The target was HOJ77_03100, a bacterial protein of the UPF0102 family; the sequence used may be only one domain of it.

Target sequence: MAKHNKLGKDGELIAFMVLQRDGYNILQTNWKFQKAEVDIIAQKDGFLIFIEVKTRGSKKFGNPSDSIDKKKISLYKDAVEGYLEQYPSELEVRFDVVNIIIGKDETEIEHIPNAF

The binder was an antibody Fv, with a heavy chain (HC) and a light chain (LC), each numbered sequentially from its own first residue.

Starting design: VH: QVQLVQSGAEVKKPGSSVKVSCKASGGTSGASTLSWVRQAPGQGLEWMGWIIPIVGVINYAQKFQGRVIITADESSNTAYMELNSLKSEDTAVYYCAKDLNGFKIYSSDQPNKKYEIWGQGTMVTVSS VL: DIVLTQTPLSLPVSLGDQASISCRSSQSLVTSNGNTYLHWYLQKPGQSPKLLIYKVSNRASGVPDRFSGSGSGTDFTLKISRVEAEDLGVYFCSQEFRSFRFTFGAGTKLELK

Here is the predicted structure of the unmutated complex.
Amino acid sequence: MAKHNKLGKDGELIAFMVLQRDGYNILQTNWKFQKAEVDIIAQKDGFLIFIEVKTRGSKKFGNPSDSIDKKKISLYKDAVEGYLEQYPSELEVRFDVVNIIIGKDETEIEHIPNAF
Amino acid sequence: QVQLVQSGAEVKKPGSSVKVSCKASGGTSGASTLSWVRQAPGQGLEWMGWIIPIVGVINYAQKFQGRVIITADESSNTAYMELNSLKSEDTAVYYCAKDLNGFKIYSSDQPNKKYEIWGQGTMVTVSS
Amino acid sequence: DIVLTQTPLSLPVSLGDQASISCRSSQSLVTSNGNTYLHWYLQKPGQSPKLLIYKVSNRASGVPDRFSGSGSGTDFTLKISRVEAEDLGVYFCSQEFRSFRFTFGAGTKLELK
């Protein structure tokens, strides 16, 4: 049995596909630094972009939250510092969310730049 | 270079079902979407749905929900569209189309341009 | 579902003419990420549709620069600066606003006078 759920893994693959389709240069996936795990790190249009993917299985259980809790935001900021120490960059940093709902007969995808 | 080859023309009676195949040749690369689109004679294009074959995730057009089943067999690089409860209004050419944005799931190499390929079309005629 | 209305439905031209085709969406196609997923296809007689323009203004590979796309929000235009015989056929706009749910306009037939 995989160590992470299939729904979340499928969502991350879909987010990857959407970003590539829109011309994002994917630099890392599932990148870990200390306690932080960043789903996708990409660059485009002068931005270095750290992306959180949120996936749910049905609209019946509500939409994925657009908000990210403060502890997660703090971990993402730590991840940025760690990343830039390893991969120096002049690019402006941006934080995005990709919300995904995978239903039986339909799938919804929303990319929200500057979400946090 | 990927090509999409569809199954041959079919003649069906009302109330029956049809299953059209779409085989990708020239590669089994990455995650991509495969869509089904139909065109009645002298009419415009209607999107029916898509599938992401590698994970089996589906999105159907509302008009076809309940009548269409889209599946994929990764081992044969073939996708299928089954349309049930056929009516004369379902007489059309059925196309598969694949978005080839150069996705490589395990690599950062990717094209910067949109590529899209279409199958040759499959004529389905529904008549009594 | 988003409705795309194309005008005109038929566009008679002479070779060398400039041609302009309009596509209007029932709602704004601007997404949260700033992209507008409005595309144009050409279908020549007896052939499968082929992608011509993607995301409003980007020419697909191999498309001549006499084709240009423009527009924003709900109003979009495809222009051909000088029509050639190979450009004759039916032009469709399409959209995949959020979640890749596609719709097509009814088409514009570009034909000789």

All structures and outcomes here were computed; no binding was measured, and whether any design really binds is unknown.

The modelled site combined a helix with neighbouring strands and loops. The helix offered a greasy face (Leu13, Ile14, Met17, Val18) and ended in a charged pair, Arg21 and Asp22. Beyond it lay an acidic loop (Asp105, Glu106) and a strand (Thr107 to Ile109). In the starting pose, HC CDR2 covered the greasy face and reached Thr107, while the LC CDRs surrounded the charged pair. Each step below was compared with the reference, meaning the best design so far.

### Step 1: LC position 37

The swap was LC tyrosine 37 to histidine, in CDR1. In predicted binding, the advantage went to the reference, by a large margin, and the starting design was kept. Tyr37 had hydrogen-bonded to target Asp22 and packed against it. The model gave His37 no dependable placement, so the contacts did not explain the loss.

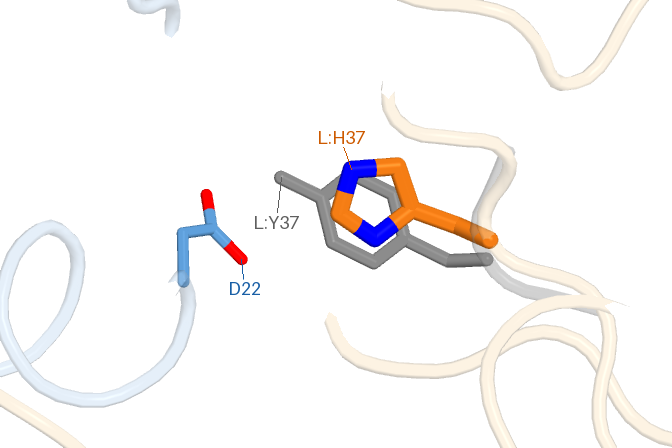
LC tyrosine 37 to histidine beside target Asp22, laid onto the earlier design's pose, with the old side chain in gray, the new one in orange and the target's residues in blue. In every panel, a dashed line is a polar contact in that particular model; the text goes by what most predictions agree on, which may be fewer bonds.

### Step 2: HC positions 52, 54 and 107, LC position 101

Four swaps were made together: HC isoleucine 52 to valine and isoleucine 54 to threonine (CDR2), HC serine 107 to proline (CDR3), and LC arginine 101 to phenylalanine (CDR3). By the model's reckoning, the variant was a far weaker binder than the reference, which stayed in place. Ile52 had packed on target Ile14 and Met17, Ile54 had only grazed Leu13, and Ser107 had no lasting contact. Arg101 had formed a salt bridge with Glu106, which uncharged phenylalanine could not replace; that may have contributed. The new pose was too uncertain to divide the blame.

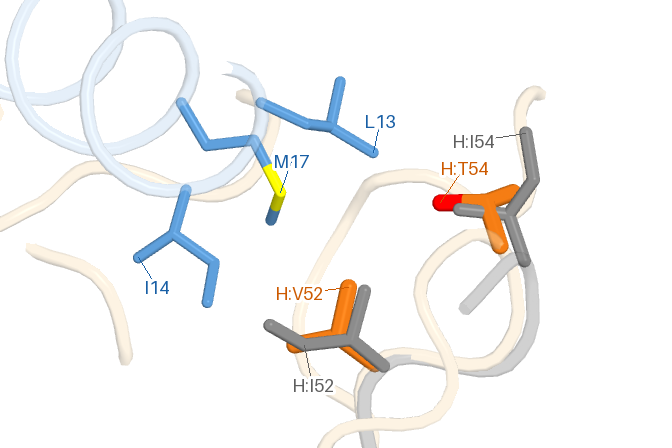
HC isoleucine 52 to valine and isoleucine 54 to threonine near target Leu13, Ile14 and Met17, laid onto the earlier design's pose.

### Step 3: HC position 55

HC valine 55 to isoleucine, in CDR2, was tried alone. Binding rose by a large margin, per the model, and the variant became the reference. Val55 had packed on target Asp10 and Leu13; Ile55 kept both contacts and added Ile14. The likely reason is size: the larger greasy side chain covered more of the helix's greasy face.

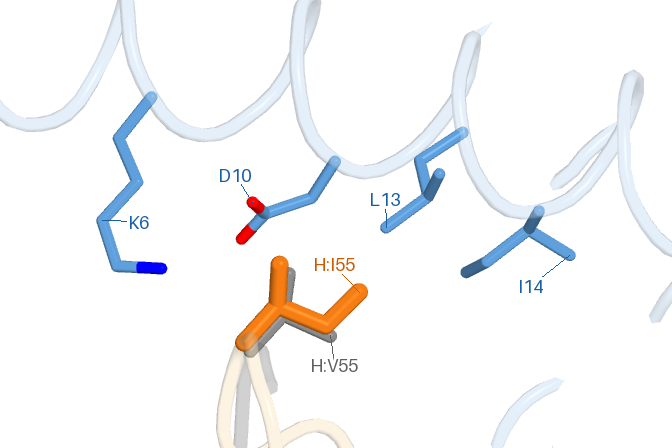
HC valine 55 to isoleucine beside target Lys6, Asp10, Leu13 and Ile14.

### Step 4: HC positions 58 and 102, LC positions 96 and 97

The swaps were HC isoleucine 58 to valine (CDR2), HC glycine 102 to alanine (CDR3), and LC glutamate 96 to aspartate and phenylalanine 97 to serine (both CDR3). The predicted advantage went to the variant, by a plain margin, and all four swaps were carried forward. Val58 kept the hydrogen bond from its backbone to target Thr107 and also packed on Asp105. Asp96 preserved the salt bridge with Arg21, as expected from its matching charge. Neither residue 102 nor residue 97 held a steady contact afterwards. No single swap could be credited.

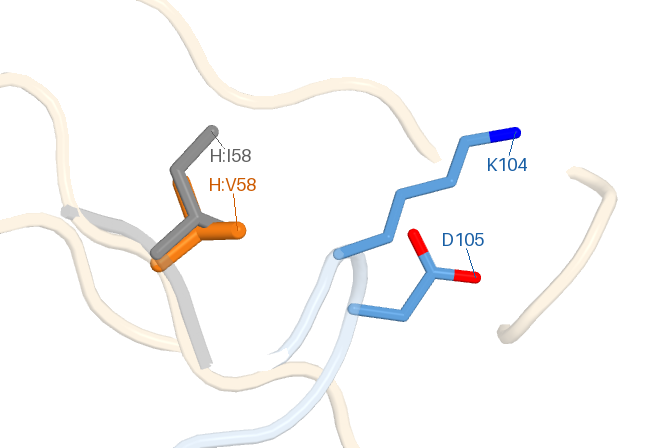
HC isoleucine 58 to valine beside target Lys104 and Asp105.

### Step 5: HC positions 33, 55 and 59, LC position 96

This step combined HC threonine 33 to alanine (CDR1), HC isoleucine 55 to valine and asparagine 59 to arginine (CDR2), and LC aspartate 96 to tryptophan (CDR3). By the model's reckoning, the variant was a far weaker binder than the reference, which was retained. Thr33 had made only slight contact with target Met17. Ile55 had packed on Asp10, Leu13 and Ile14, and Asn59 had packed on Glu106 and Thr107 while its side chain hydrogen-bonded to the Thr107 backbone. Tryptophan at LC 96 removed the charge that had paired with Arg21, a plausible part of the loss, but the new pose was not dependable and the effects could not be separated.

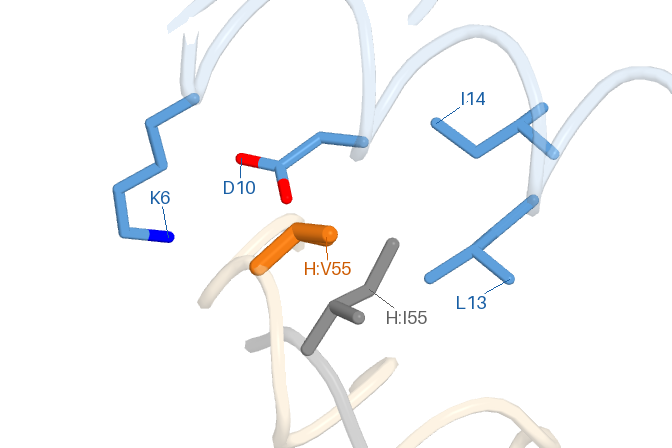
HC isoleucine 55 to valine beside target Lys6, Asp10, Leu13 and Ile14.

### Step 6: HC positions 55 and 57, LC positions 33 and 99

The swaps were HC isoleucine 55 to glycine and valine 57 to phenylalanine (CDR2), LC asparagine 33 to tyrosine (CDR1), and LC serine 99 to valine (CDR3). Binding dropped by a large margin, per the model, and the reference stood. Glycine had no side chain with which to cover Asp10, Leu13 and Ile14 on the target, which probably hurt. Val57 had packed on Ile102 and Thr107. Asn33 had hydrogen-bonded to Asp22 and packed on His111 and Pro113, and Ser99 had hydrogen-bonded to the Ile109 backbone. None of the replacements was placed with confidence, so their shares remained unknown.

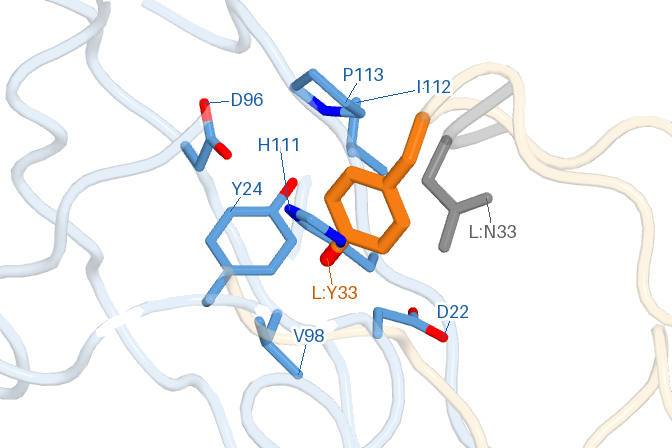
LC asparagine 33 to tyrosine near target Asp22, Tyr24, Asp96, Val98, His111, Ile112 and Pro113, laid onto the earlier design's pose.

### Step 7: HC positions 54, 55 and 103, LC position 32

Here HC isoleucine 54 became leucine and isoleucine 55 became phenylalanine (CDR2), HC phenylalanine 103 became asparagine (CDR3), and LC serine 32 became alanine (CDR1). In predicted binding, the advantage lay with the reference, by a large margin, and it was kept. Ile54 had packed on target Leu13, next to Ile55 with its three helix contacts. Phe103 had touched nothing steadily. Ser32 had hydrogen-bonded to the His111 backbone, a bond alanine's side chain cannot make; this may have cost something. The variant's own contacts could not be read reliably.

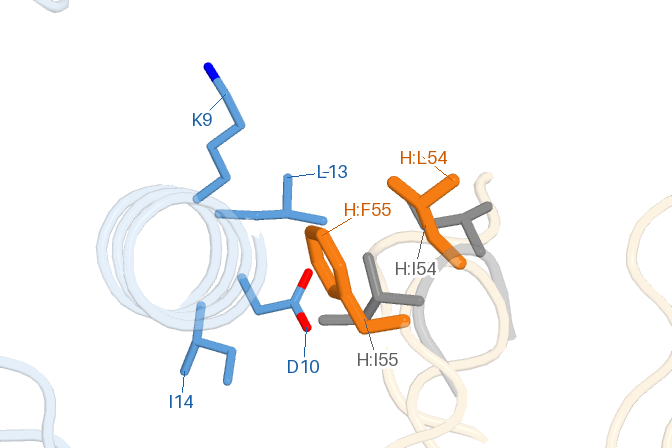
HC isoleucine 54 to leucine and isoleucine 55 to phenylalanine near target Lys9, Asp10, Leu13 and Ile14, laid onto the earlier design's pose.

### Step 8: HC positions 32 and 110, LC positions 99 and 100

The swaps were HC serine 32 to isoleucine (CDR1), HC glutamine 110 to asparagine (CDR3), and LC serine 99 to valine and phenylalanine 100 to tyrosine (CDR3). By the model's reckoning, the variant was a far weaker binder than the reference, which remained. The antibody also settled in a different pose. Ile32 packed on target Val18 and Arg21, where Phe100 had been. Tyr100 moved to Asp105 and Glu106, giving up Val18, Arg21 and Ile109. Val99 lost the hydrogen bond to the Ile109 backbone, as a nonpolar side chain must, and residue 110 made only marginal contact before and after. The shift in pose prevented any swap from being singled out.

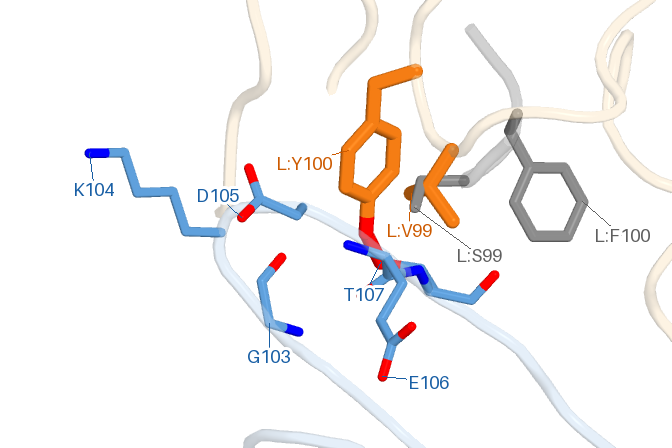
LC serine 99 to valine and phenylalanine 100 to tyrosine near target Gly103, Lys104, Asp105, Glu106 and Thr107, with the old binder laid onto the new pose.

### Step 9: LC position 37 again

LC tyrosine 37 to histidine was tried alone once more, now on the improved reference. Binding dropped by a plain margin, per the model, and Tyr37 was kept. This time His37 was placed: it retained the hydrogen bond to target Asp22 and packed on Arg21 instead of Asp22. Elsewhere, LC Asn33 and Asn35 gained contacts with His111 and Asp22, and the Asp96 backbone bonded to Arg21. Against that, LC Arg101 lost its salt bridge with Glu106, while Asn33 and Ser99 lost packing on Pro113 and Glu108. The lost charge pair may have outweighed the gains.

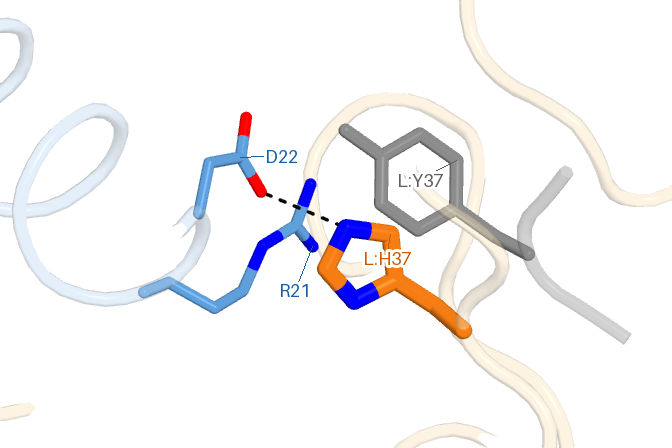
LC tyrosine 37 to histidine beside target Arg21 and Asp22.

### Step 10: HC position 59

HC asparagine 59 to phenylalanine, in CDR2, was tested alone. The predicted advantage went to the reference, by a large margin, and Asn59 stayed. Its side chain had hydrogen-bonded to the backbone of target Thr107 and packed on Thr107 and Glu106. Phenylalanine is bulkier and cannot form that bond, a likely reason for the loss, although its own position was not predicted dependably.

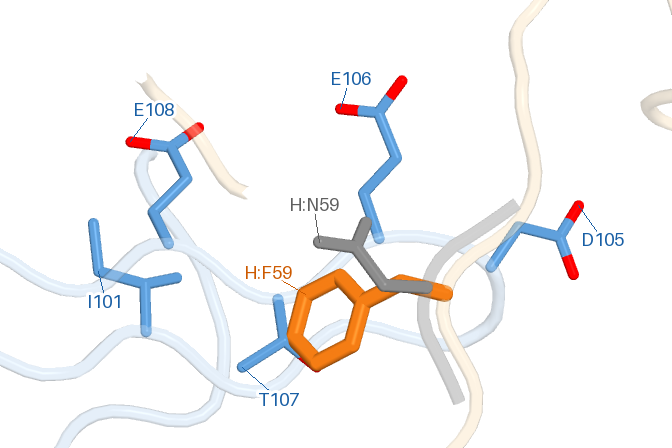
HC asparagine 59 to phenylalanine near target Ile101, Asp105, Glu106, Thr107 and Glu108, laid onto the earlier design's pose.

### Step 11: HC positions 54, 103 and 110, LC position 32

The swaps were HC isoleucine 54 to valine (CDR2), HC phenylalanine 103 to serine and glutamine 110 to serine (CDR3), and LC serine 32 to lysine (CDR1). By the model's reckoning, the variant was about as good a binder as the reference, which was therefore not replaced. Val54 made less contact with target Leu13 than Ile54 had. Residue 103 was idle in both designs, and Ser110 lost glutamine's faint contacts around Tyr24. Lys32 gave up the hydrogen bond to the His111 backbone but formed a salt bridge with Glu110, as its positive charge allowed. Gains and losses may have cancelled out.

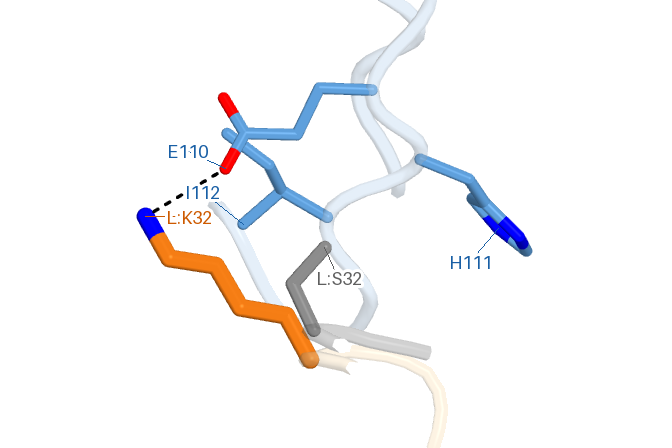
LC serine 32 to lysine beside target Glu110, His111 and Ile112.

### Step 12: LC position 96

LC aspartate 96 to tryptophan, in CDR3, was tried alone. Binding dropped by a plain margin, per the model, and Asp96 was retained. Asp96 had held target Arg21 in a salt bridge; Trp96 still packed on Arg21, but without a charge to pair with it, which probably explains part of the loss. HC Gln110 gained a hydrogen bond to the Tyr24 backbone, while HC Asn59 lost its packing on Glu106 and Thr107, and LC Ser99 lost its packing on Glu108.

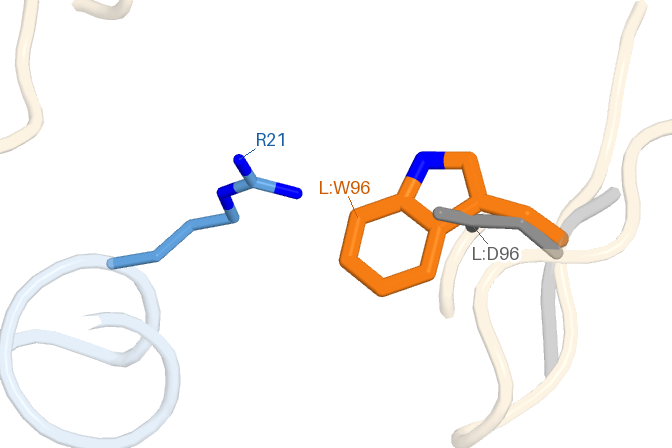
LC aspartate 96 to tryptophan beside target Arg21.

### Step 13: HC positions 54, 59 and 107, LC position 33

This step joined HC isoleucine 54 to tryptophan and asparagine 59 to histidine (CDR2), HC serine 107 to lysine (CDR3), and LC asparagine 33 to leucine (CDR1). In predicted binding, the reference held a large advantage and was kept. Ile54 had packed on target Leu13, Asn59 had bonded to the Thr107 backbone, and Ser107 had been idle. Leucine at LC 33 could not reproduce asparagine's hydrogen bond to Asp22, one possible cause among several. With no trustworthy pose, the four could not be ranked.

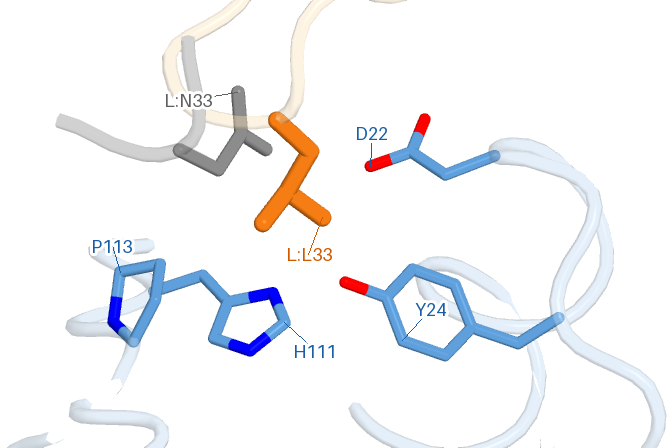
LC asparagine 33 to leucine beside target Asp22, Tyr24, His111 and Pro113.

### Step 14: HC positions 31, 55 and 59, LC position 99

The swaps were HC alanine 31 to threonine (CDR1), HC isoleucine 55 to valine and asparagine 59 to aspartate (CDR2), and LC serine 99 to glycine (CDR3). By the model's reckoning, the variant was a far weaker binder than the reference, which stayed. Ala31 had packed on target Leu13 and Met17, and Ile55 on Asp10, Leu13 and Ile14. Ser99 had bonded to the Ile109 backbone. Aspartate at HC 59 would have put a negative charge near Glu106, a plausible source of repulsion. The uncertain pose left the individual effects unresolved.

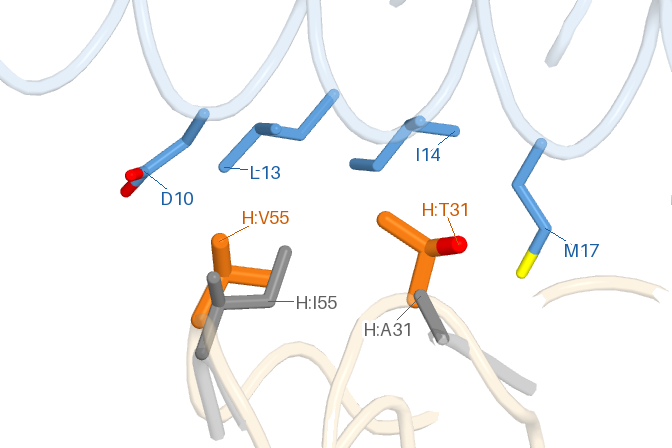
HC alanine 31 to threonine and isoleucine 55 to valine beside target Asp10, Leu13, Ile14 and Met17.

### Step 15: HC position 103, LC positions 32, 35 and 37

HC phenylalanine 103 became leucine (CDR3), while in LC CDR1 serine 32 became tryptophan, asparagine 35 became tyrosine and tyrosine 37 became glutamate. Binding dropped by a large margin, per the model, and the reference was unchanged. Leu103 barely reached target Gln20. Trp32 packed on Pro113 in place of serine's bond to the His111 backbone, and Tyr35 packed on Asp22, Tyr24 and Lys44 but lost asparagine's hydrogen bond to Asp22. Glu37 paired with Arg21, yet its negative charge also lay near Asp22, which may have offset the benefit. LC Arg101 lost its salt bridge with Glu106 as well. The cause could not be narrowed to one swap.

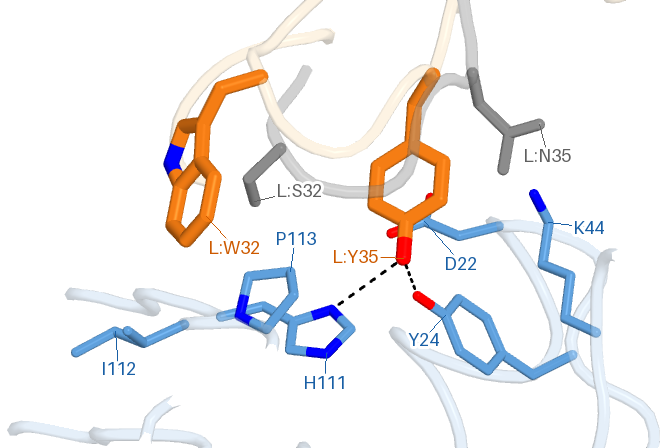
LC serine 32 to tryptophan and asparagine 35 to tyrosine near target Asp22, Tyr24, Lys44, His111, Ile112 and Pro113, with the old binder laid onto the new pose.

### Step 16: HC positions 31 and 103, LC positions 37 and 102

The swaps were HC alanine 31 to lysine (CDR1), HC phenylalanine 103 to glutamine (CDR3), LC tyrosine 37 to histidine (CDR1) and LC phenylalanine 102 to threonine (CDR3). In predicted binding, the advantage went to the variant, by a plain margin, and it became the reference. Lys31 still packed on target Leu13 but no longer on Met17. His37 packed on Arg21 and kept its hydrogen bond to Asp22. LC Asn33 and Asn35 both packed on Asp22, and the Asn35 side chain bonded to the Asp22 backbone. Packing by HC Ile54 on Leu13, and by LC Asn33 on His111 and Pro113, was lost. Residues 103 and 102 were idle before and after. Tighter polar contact around Asp22 may have helped, but the gain belonged to the group.

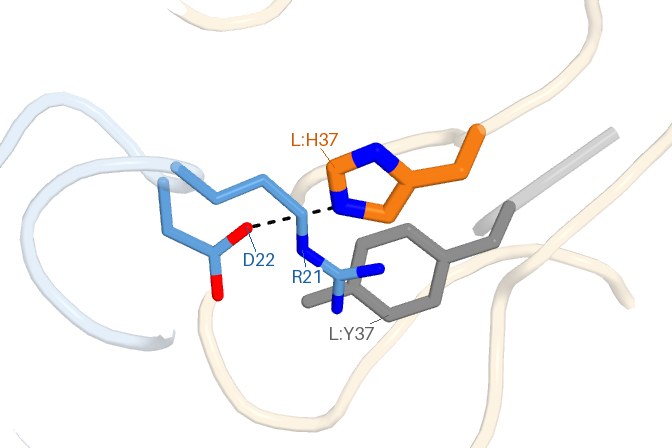
LC tyrosine 37 to histidine beside target Arg21 and Asp22.

### The final design

The design from step 16 was the overall best, predicted to bind far better than the starting design, with a confidently modelled interface.

Final design: VH: QVQLVQSGAEVKKPGSSVKVSCKASGGTSGKSTLSWVRQAPGQGLEWMGWIIPIIGVVNYAQKFQGRVIITADESSNTAYMELNSLKSEDTAVYYCAKDLNAQKIYSSDQPNKKYEIWGQGTMVTVSS VL: DIVLTQTPLSLPVSLGDQASISCRSSQSLVTSNGNTHLHWYLQKPGQSPKLLIYKVSNRASGVPDRFSGSGSGTDFTLKISRVEAEDLGVYFCSQDSRSFRTTFGAGTKLELK

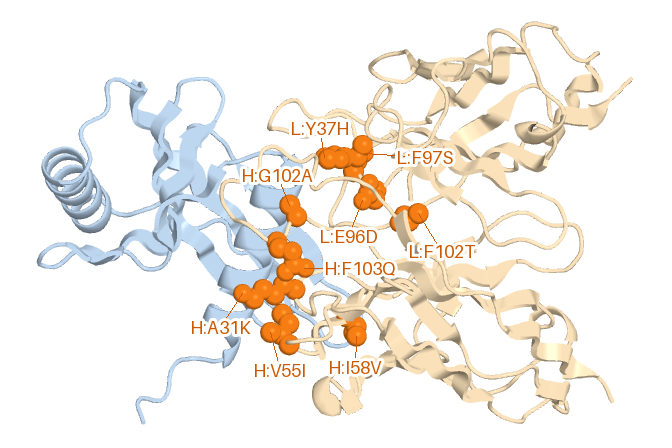
The whole final complex, with the target in pale blue, the binder in pale orange and the side chains that differ from the starting design as orange spheres.

### What this target wants from a binder

The predictions favored a greasy HC CDR2 against the target's helix. Position 55 was the clearest case: isoleucine beat valine when tested alone, while glycine, phenylalanine and a return to valine appeared only in groups that lost. Ile52 and Val57 supported the same surface, and Trp50 packed on Thr107.

HC position 59 favored asparagine, which bonded to the Thr107 backbone. Phenylalanine lost heavily on its own; arginine, histidine and aspartate lost only in company, so their individual effects stayed open.

Target Arg21 called for a negative charge at LC 96. Aspartate served well, and tryptophan lost when tested alone. Nearby, target Asp22 suited polar, uncharged side chains at LC 33 and 35. LC 37 depended on its surroundings: histidine lost twice alone but was part of the winning final group, and glutamate appeared only in a losing one.

At the edge of the LC site, Ser99 and Phe100 were best left alone on present evidence, though their replacements were never tested singly. LC 32 tolerated lysine within a group that tied. HC 103 made no steady contact in the improved designs, so it offered little to build on.

In short, the predictions favored filling the greasy helix face without overpacking it, matching Arg21 with a negative charge, and keeping small polar side chains where they bond to the target's backbone. They advised against bulky aromatic residues at HC 59 and LC 96, and suggested caution in placing negative charge near Asp22 or Glu106.